Designing a minibinder against lumazine synthase

A lone cysteine, the only one in the target chain, sat among hydrophobic side chains in the site chosen for this design. The target was 6,7-dimethyl-8-ribityllumazine synthase from Wigglesworthia glossinidia brevipalpis, an enzyme of riboflavin biosynthesis, and the binder was a helical protein of 69 residues.

Target sequence: MNTYEGKLQSKNSKIAIIISRFNSFINKNLLDGAIDSLKRIGRLKSENISIFWVPGVCEIPIIVNFLSKQNKYNGLITLGTVIQGKTFHHELISKDFNNIIFNISIKKNIPISVGVLYTRNINQAIERSGTKLGNKGSDAALSVLEMINLLKII

Starting binder: DDDDDDDEIIEQMLQFMDRMIEEIGVDPDAAIEAVEWFLRNVPDLSPSERALVERILEALYEIRRRRRQ

The predicted pose of the binder on its target:
Amino acid sequence: MNTYEGKLQSKNSKIAIIISRFNSFINKNLLDGAIDSLKRIGRLKSENISIFWVPGVCEIPIIVNFLSKQNKYNGLITLGTVIQGKTFHHELISKDFNNIIFNISIKKNIPISVGVLYTRNINQAIERSGTKLGNKGSDAALSVLEMINLLKII
Amino acid sequence: DDDDDDDEIIEQMLQFMDRMIEEIGVDPDAAIEAVEWFLRNVPDLSPSERALVERILEALYEIRRRRRQ
């Protein structure tokens, strides 16, 4: 059998992070985790990391689609938090978001990772943004690094 | 050719935005304002890029109108 695995170091890669301002207290922790993974593990210098703040998670796909057409970035990271409203079908909402991101990623041949939290309450979001349950932003950064490198060898 | 591919992405975006407004309670005025700001302030939009964003904006106006009824 033949096994292909992407490395995590990618010091010359240019990464864009698209992050929502809504729930910014949580999202800043996601951002810190993503930057830490990109710099410490990915070995990226700050000049190769671009951060695009958008008002909310709704606007992330618009900016992702625009940036993916520029041929400027090796990978994109999306960060945000959606906390339950009156009705919560987080699986459907996350599927909708992921399908858009996946479609863009395929059409433009660029890795795009999803670090968007879908939770019932703010305490669950805190737990997944750098406390008890790790950091979703860090996970998204490592995923995009791995995919950038895997695509280079296949 | 590109127009066909973008149509699917646009429809997916619109369905996602509509669900976020209706089920999560995202303010449609805030979403509209963000897209309008993008059209006014982002330089170097191609005609096709501008048309795409304007289609999204028109759909957001329609979502807002239906919600106000």

All structures and outcomes here were computed, and none was measured. The binder's first helix lay along the target's Cys58, Ile93, Ile100 and Ile104, while its second and third helices met Ile62 and Phe66. In each trial, a script mutated the best binder so far, called the parent.

Trial 1. With glutamate in place of Met13 and isoleucine in place of Val26, the target was predicted to be bound far worse than by the parent. Met13 had rested on the target's Pro61, Ile62, Asn65 and Ile100, and Val26 on Cys58. The variant could not be placed reliably. Burying a charge in that mostly greasy patch was a plausible cause, though neither mutation was tested alone.

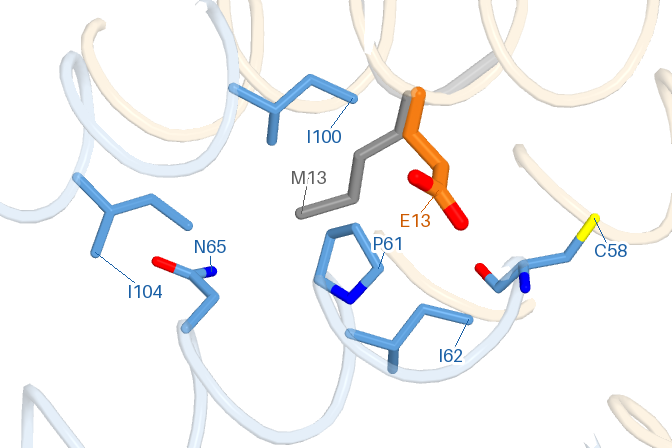
Glutamate in place of Met13 near the target's Pro61, Ile62, Asn65 and Ile100, with the old side chain gray, the new one orange and target residues blue. Only one of the repeated predictions is pictured each time, with dashes for its possible hydrogen bonds; some don't hold up in repeat predictions, and the text doesn't count them.

Trial 2. The variant with phenylalanine in place of Leu52 was predicted to bind more avidly than the parent. Leucine had only grazed the target's Asn65 and Lys69. The larger ring settled against Asn65, which the binder's Met13 gave up, and probably filled space that leucine had left open. This variant became the parent.

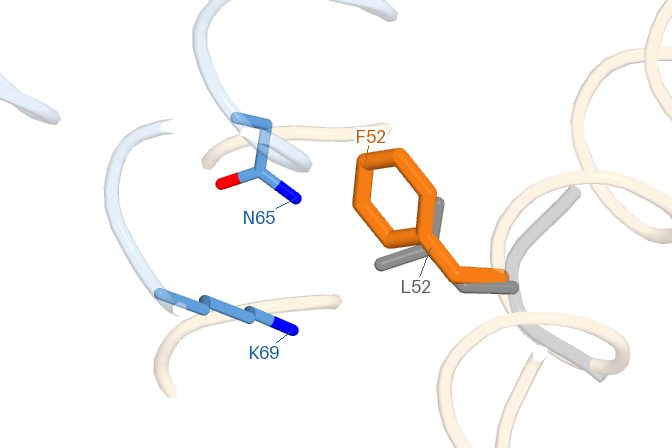
Phenylalanine in place of Leu52, beside the target's Asn65 and Lys69.

Trial 3. Lysine in place of Val26 seemed to diminish predicted affinity. It kept valine's contact with the target's Cys58 and added a salt bridge to Glu59. That pairing may not have repaid the cost of stripping water from a charged, flexible side chain.

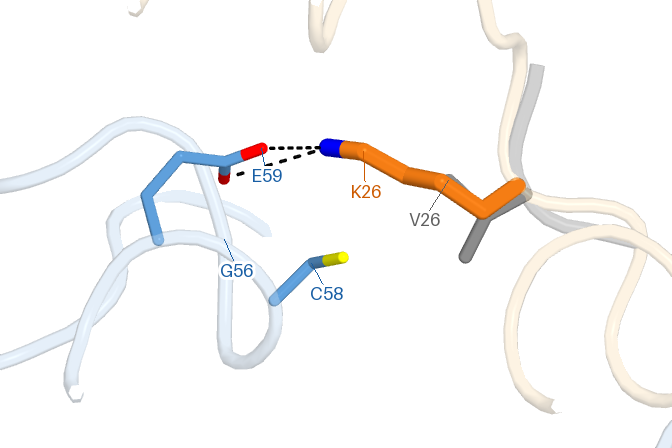
Lysine in place of Val26, near the target's Cys58 and Glu59.

Trial 4. With valine in place of Met17, the target was expected to be bound less well than by the parent. The side chain traded the target's Ile62 for Cys58. The binder's Ile24 gained the target's Phe88, but Phe16 lost Pro61 and Ile93. A short, branched residue apparently could not reproduce methionine's reach.

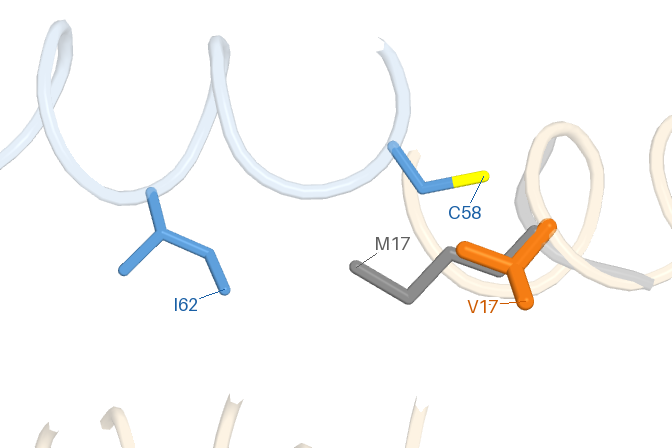
Valine in place of Met17, with the target's Cys58 and Ile62.

Trial 5. The variant with phenylalanine in place of Val42 and methionine in place of Ile56 was predicted to bind less avidly than the parent. The ring kept valine's contact with the target's Phe66 and added Ile63, while Met56 lost isoleucine's hold on Ile62. Either that loss or crowding by the ring could have been responsible.

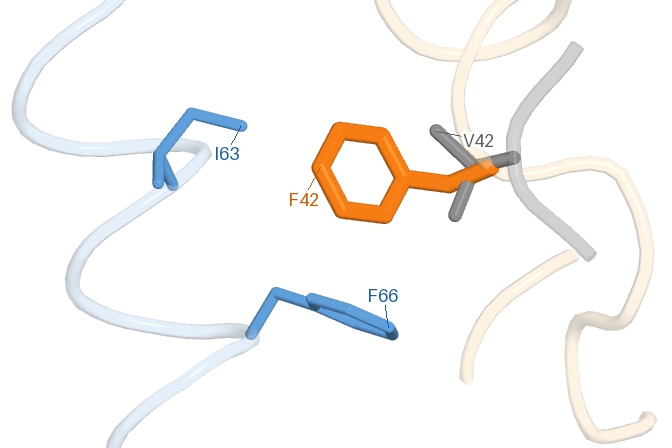
Phenylalanine in place of Val42, by the target's Ile63 and Phe66.

Trial 6. Tyrosine in place of Arg19 appeared to lower modelled affinity. Arginine had laid its long stem on the target's Leu92 and Ile93 and paired its charge with Asp96. Tyrosine merely leaned on Asp96, and the binder's Phe16 lost Cys58 and Pro61. A new hydrogen bond from the binder's Glu8 to the target's Asn103 evidently did not compensate.

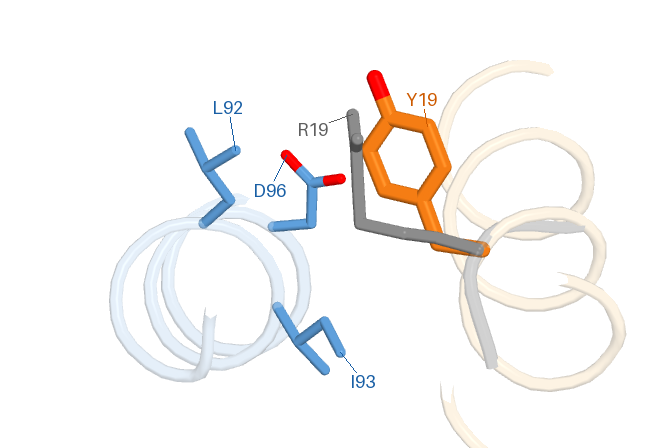
Tyrosine in place of Arg19, near the target's Leu92, Ile93 and Asp96.

Trial 7. Given arginine in place of Gln15 and tyrosine in place of Phe16, the binder was predicted to hold the target less well than the parent did. Gln15's hydrogen bond to the target's Asp96 dwindled to a glancing contact. Phe16 had filled a pocket lined by Val57, Cys58, Pro61, Ile93, Asp96, Phe97 and Ile100. Tyrosine hydrogen-bonded to the target's Tyr118 but lost Val57 and Pro61. Its hydroxyl may have displaced the ring, although Arg15 could share the blame.

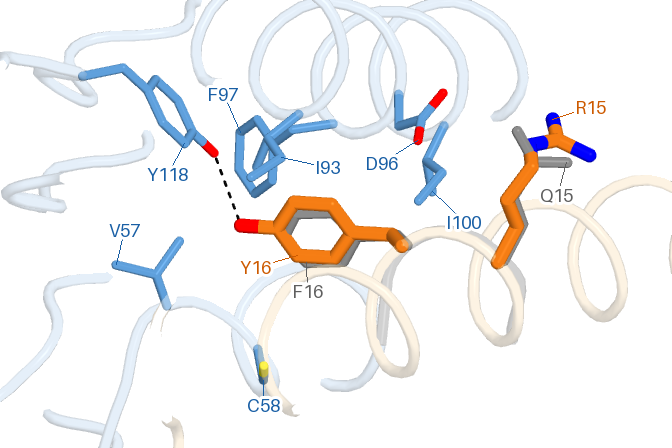
Tyrosine in place of Phe16 and arginine in place of Gln15, with the target's Val57, Asp96, Phe97 and Tyr118.

Trial 8. The variant with tyrosine in place of Gln12 and histidine in place of Phe16 was expected to bind far less avidly than the parent. Gln12 had touched the target's Ile100 and hydrogen-bonded to Asn103, just beside the Phe16 pocket. No dependable complex emerged. A smaller, polar ring probably suited that pocket poorly, but the bulky Tyr12 could not be ruled out.

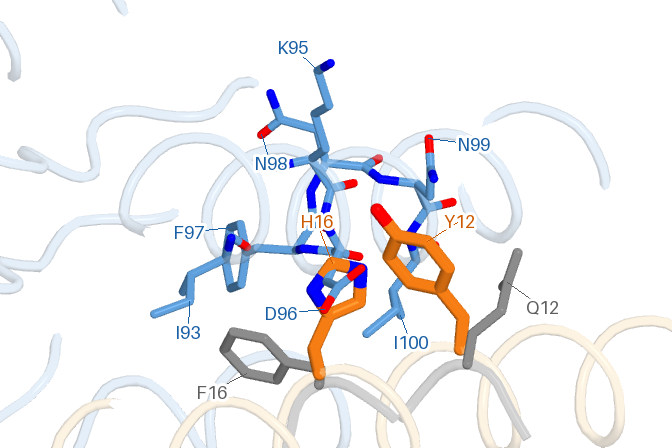
Histidine in place of Phe16 and tyrosine in place of Gln12, overlaid on the parent's pose near the target's Ile93, Phe97 and Ile100.

Trial 9. Alanine in place of Met20, together with proline in place of Glu49, seemed to cut predicted affinity sharply. Met20 had covered the target's Cys58, Val82 and Ile93, and Glu49 had lain against Phe66. The variant's position on the target was uncertain. Alanine could have left a cavity, and proline could have disturbed the third helix.

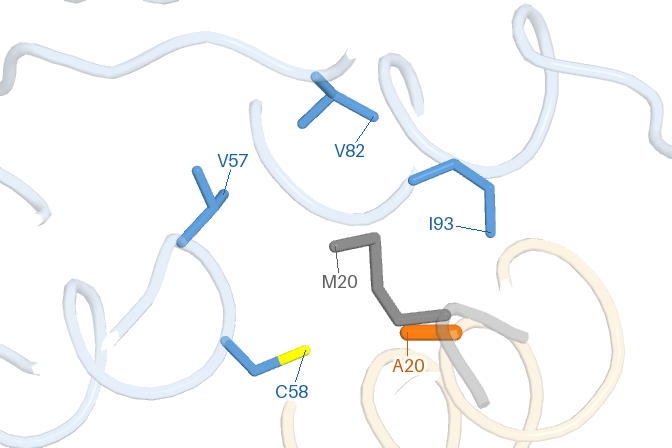
Alanine in place of Met20, facing the target's Cys58, Val82 and Ile93.

Trial 10. With methionine in place of Phe16, the target was predicted to be bound far worse than by the parent. Methionine reached much of the pocket but missed Val57 and Ile93. The binder's Arg19 also lost Ile93 and its Val26 lost Cys58, though its Ile24 picked up Gln84. This lone mutation suggested that being hydrophobic was not enough: the pocket favored phenylalanine's broad, rigid ring.

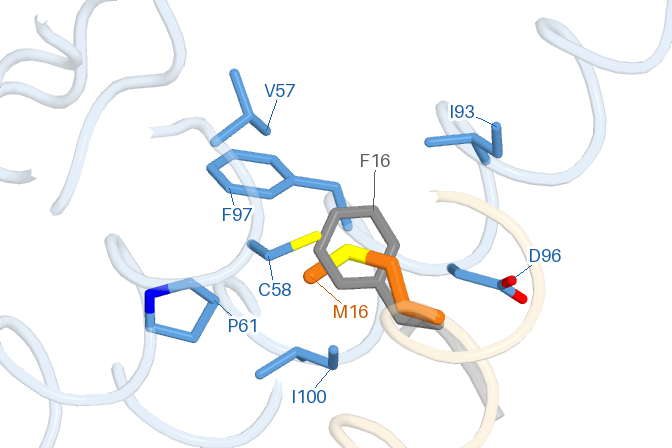
Methionine in place of Phe16, among the target's Val57, Cys58, Ile93, Phe97 and Ile100.

Trial 11. The variant with leucine in place of Glu49 was expected to bind less avidly than the parent. Both side chains lay against the target's Phe66, while the binder's Phe16 lost Pro61. The contacts explained little, but removing a negative charge near the target's Lys69 may have mattered.

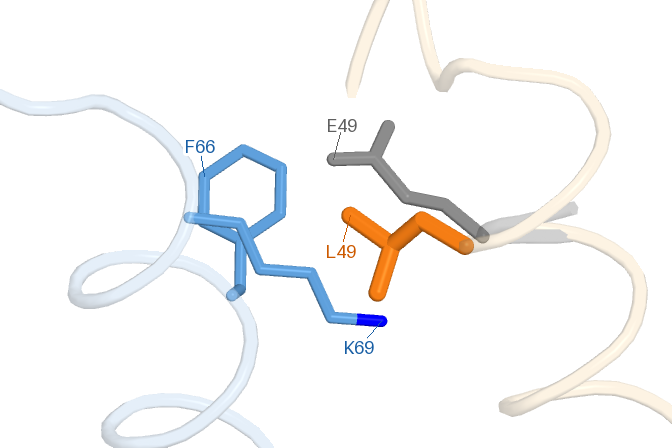
Leucine in place of Glu49, beside the target's Phe66 and Lys69.

Trial 12. Tyrosine in place of Arg19, combined with methionine in place of Ala34, appeared to weaken computed affinity. Met34 extended alanine's contacts with the target's Pro55 and Glu59 to Val54, Ile62 and Ile63, while Tyr19 made no lasting contact. Other contacts shifted in both directions. Since Tyr19 alone had already been unfavorable, the value of Met34 remained unclear.

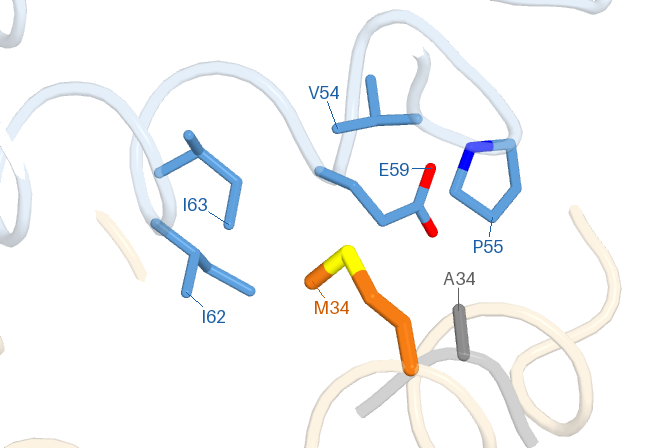
Methionine in place of Ala34, near the target's Val54, Pro55, Glu59, Ile62 and Ile63.

Trial 13. With threonine in place of Asp5 and arginine in place of Glu23, the target was expected to be bound less well than by the parent. Thr5 still touched the target's Lys107 but lacked aspartate's salt bridge. Glu23 had gripped a target loop through backbone hydrogen bonds with Lys86 and Thr87 and further bonds to Thr87 and His89, whereas arginine only brushed Gln84 and Leu92. Either lost acid could have accounted for the drop.

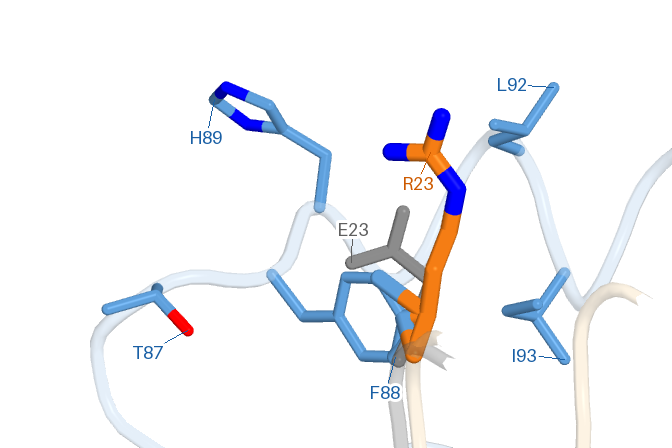
Arginine in place of Glu23, by the target's Thr87, His89 and Leu92.

Trial 14. The variant with valine in place of Ile24 and isoleucine in place of Val42 was predicted to bind about as well as the parent. Val24 kept the target's Val82 but lost Ile93, Ile42 stayed on Phe66, and the binder's Phe16 lost Pro61. These similar branched side chains seemed tolerated as a pair, but the parent was retained.

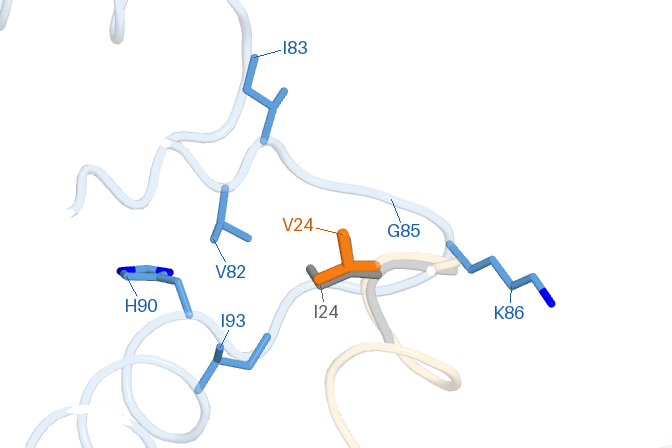
Valine in place of Ile24, near the target's Val82 and Ile93.

Trial 15. Aspartate in place of Glu23 seemed to leave predicted affinity intact, and the parent stayed. The shorter acid gave up the bonds to the target's Lys86 and Thr87 but still touched and hydrogen-bonded to His89. This suggested that His89 was the more important partner in that loop.

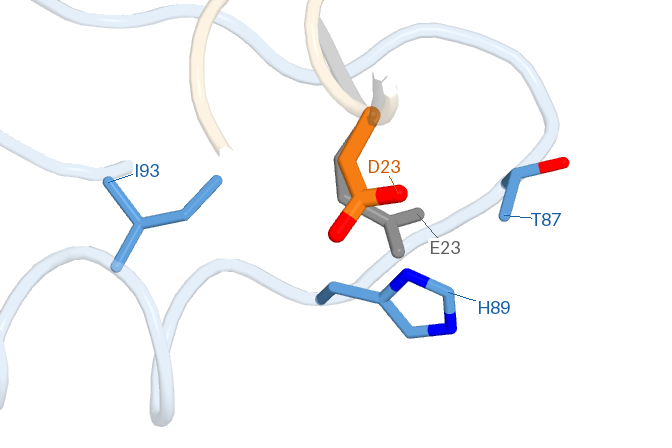
Aspartate in place of Glu23, with the target's Thr87 and His89.

Trial 16. With leucine in place of Gln12, the target was expected to be bound as well as by the parent. Leucine kept the contact with the target's Ile100 and packed against Asn103 instead of hydrogen-bonding to it. The exchange was apparently an even one, and it was not adopted.

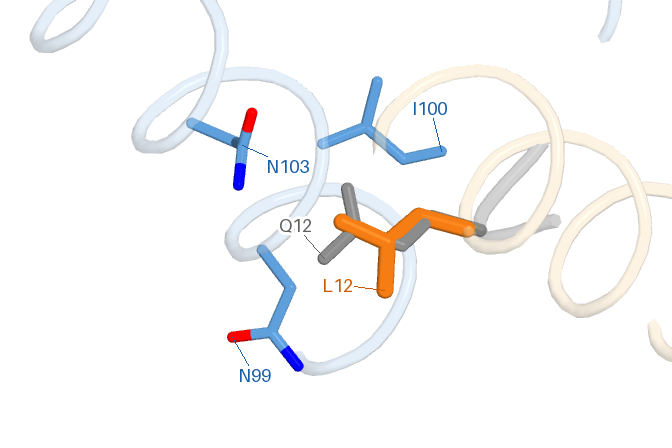
Leucine in place of Gln12, beside the target's Ile100 and Asn103.

Trial 17. The variant with tyrosine in place of Glu22 was predicted to bind about as avidly as the parent. Glutamate had scarcely reached the target's Lys86, and tyrosine found no stable partner, so there was probably little to gain or lose. The parent was unchanged.

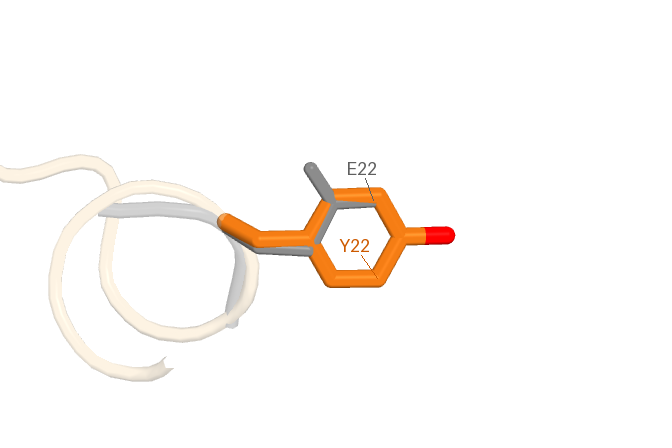
Tyrosine in place of Glu22, with no target residue near enough to show.

Trial 18. Threonine in place of Met13, together with aspartate in place of Glu49, appeared to enhance modelled affinity. Threonine drew back from the target's Ile62 and only skimmed Pro61 and Ile100, while the binder's Phe52 gained Ile62. Asp49 stayed on Phe66 and added a salt bridge to Lys69. That bridge was a plausible contributor, consistent with trial 11, but the mutations were not separated. Both entered the parent.

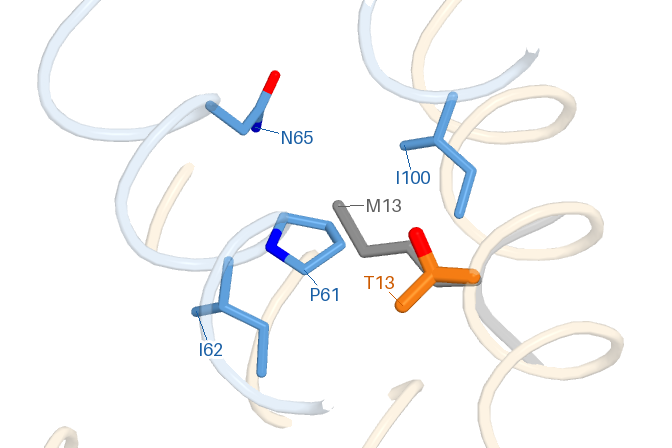
Threonine in place of Met13, near the target's Pro61, Ile62 and Ile100.

Trial 19. With isoleucine in place of Ala31 and threonine in place of Val35, the target was predicted to be bound better than by the parent. Alanine had hardly reached the target's Glu59, whereas isoleucine nestled against Cys58. Position 35 only grazed Ile62 before and after, and the binder's Phe16 and Phe52 lost Pro61 and Ile62, respectively. Extra cover over Cys58 may have helped, though Thr35's share was unknown. Both mutations were kept.

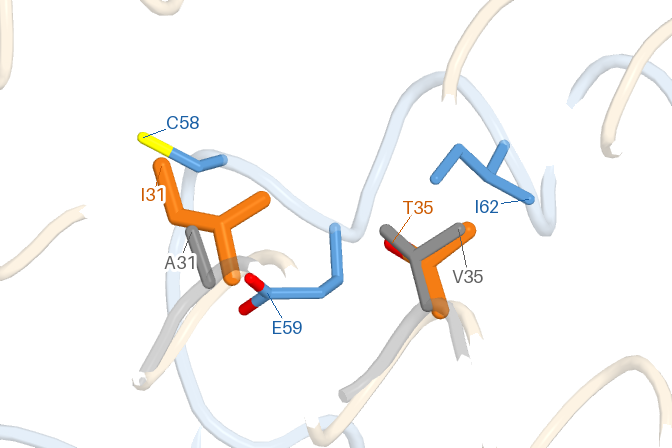
Isoleucine in place of Ala31 and threonine in place of Val35, with the target's Cys58, Glu59 and Ile62.

That variant was the best overall, carrying Thr13, Ile31, Thr35, Asp49 and Phe52. Its interface was modelled with confidence, and it was predicted to bind far better than the starting design.

Final binder: DDDDDDDEIIEQTLQFMDRMIEEIGVDPDAIIEATEWFLRNVPDLSPSDRAFVERILEALYEIRRRRRQ

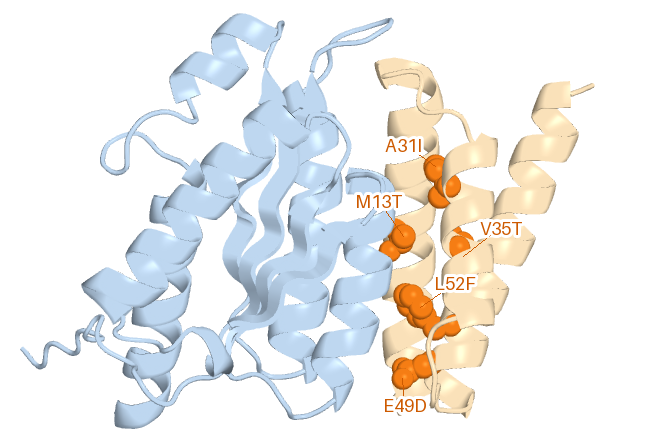
The final complex, with the target pale blue, the binder pale orange and side chains that differ from the start as orange spheres.

The predictions favored a binder built around Phe16, seated among the target's Val57, Cys58, Ile93, Phe97 and Ile100. Around it they favored hydrophobic cover for Cys58 and its neighbors, supplied by Met17, Met20, Ile24, Val26 and Ile31. The binder's Phe38, Val42 and Leu45 covered the target's Phe66, and an aromatic ring at position 52 suited Asn65.

At the rim, the favored designs paired the binder's Arg19 with the target's Asp96, an acid at position 23 with His89, and an acid at position 49 with Lys69. Positions 12 and 22 allowed some freedom, and position 13 could be small and uncharged.

The predictions argued against replacing Phe16, shortening Met17 to valine, putting lysine at position 26, or trading Arg19 for tyrosine or the acid at position 49 for leucine. Glutamate at position 13, alanine at 20, arginine at 23 and proline at 49 also warranted caution, though each appeared only alongside another mutation.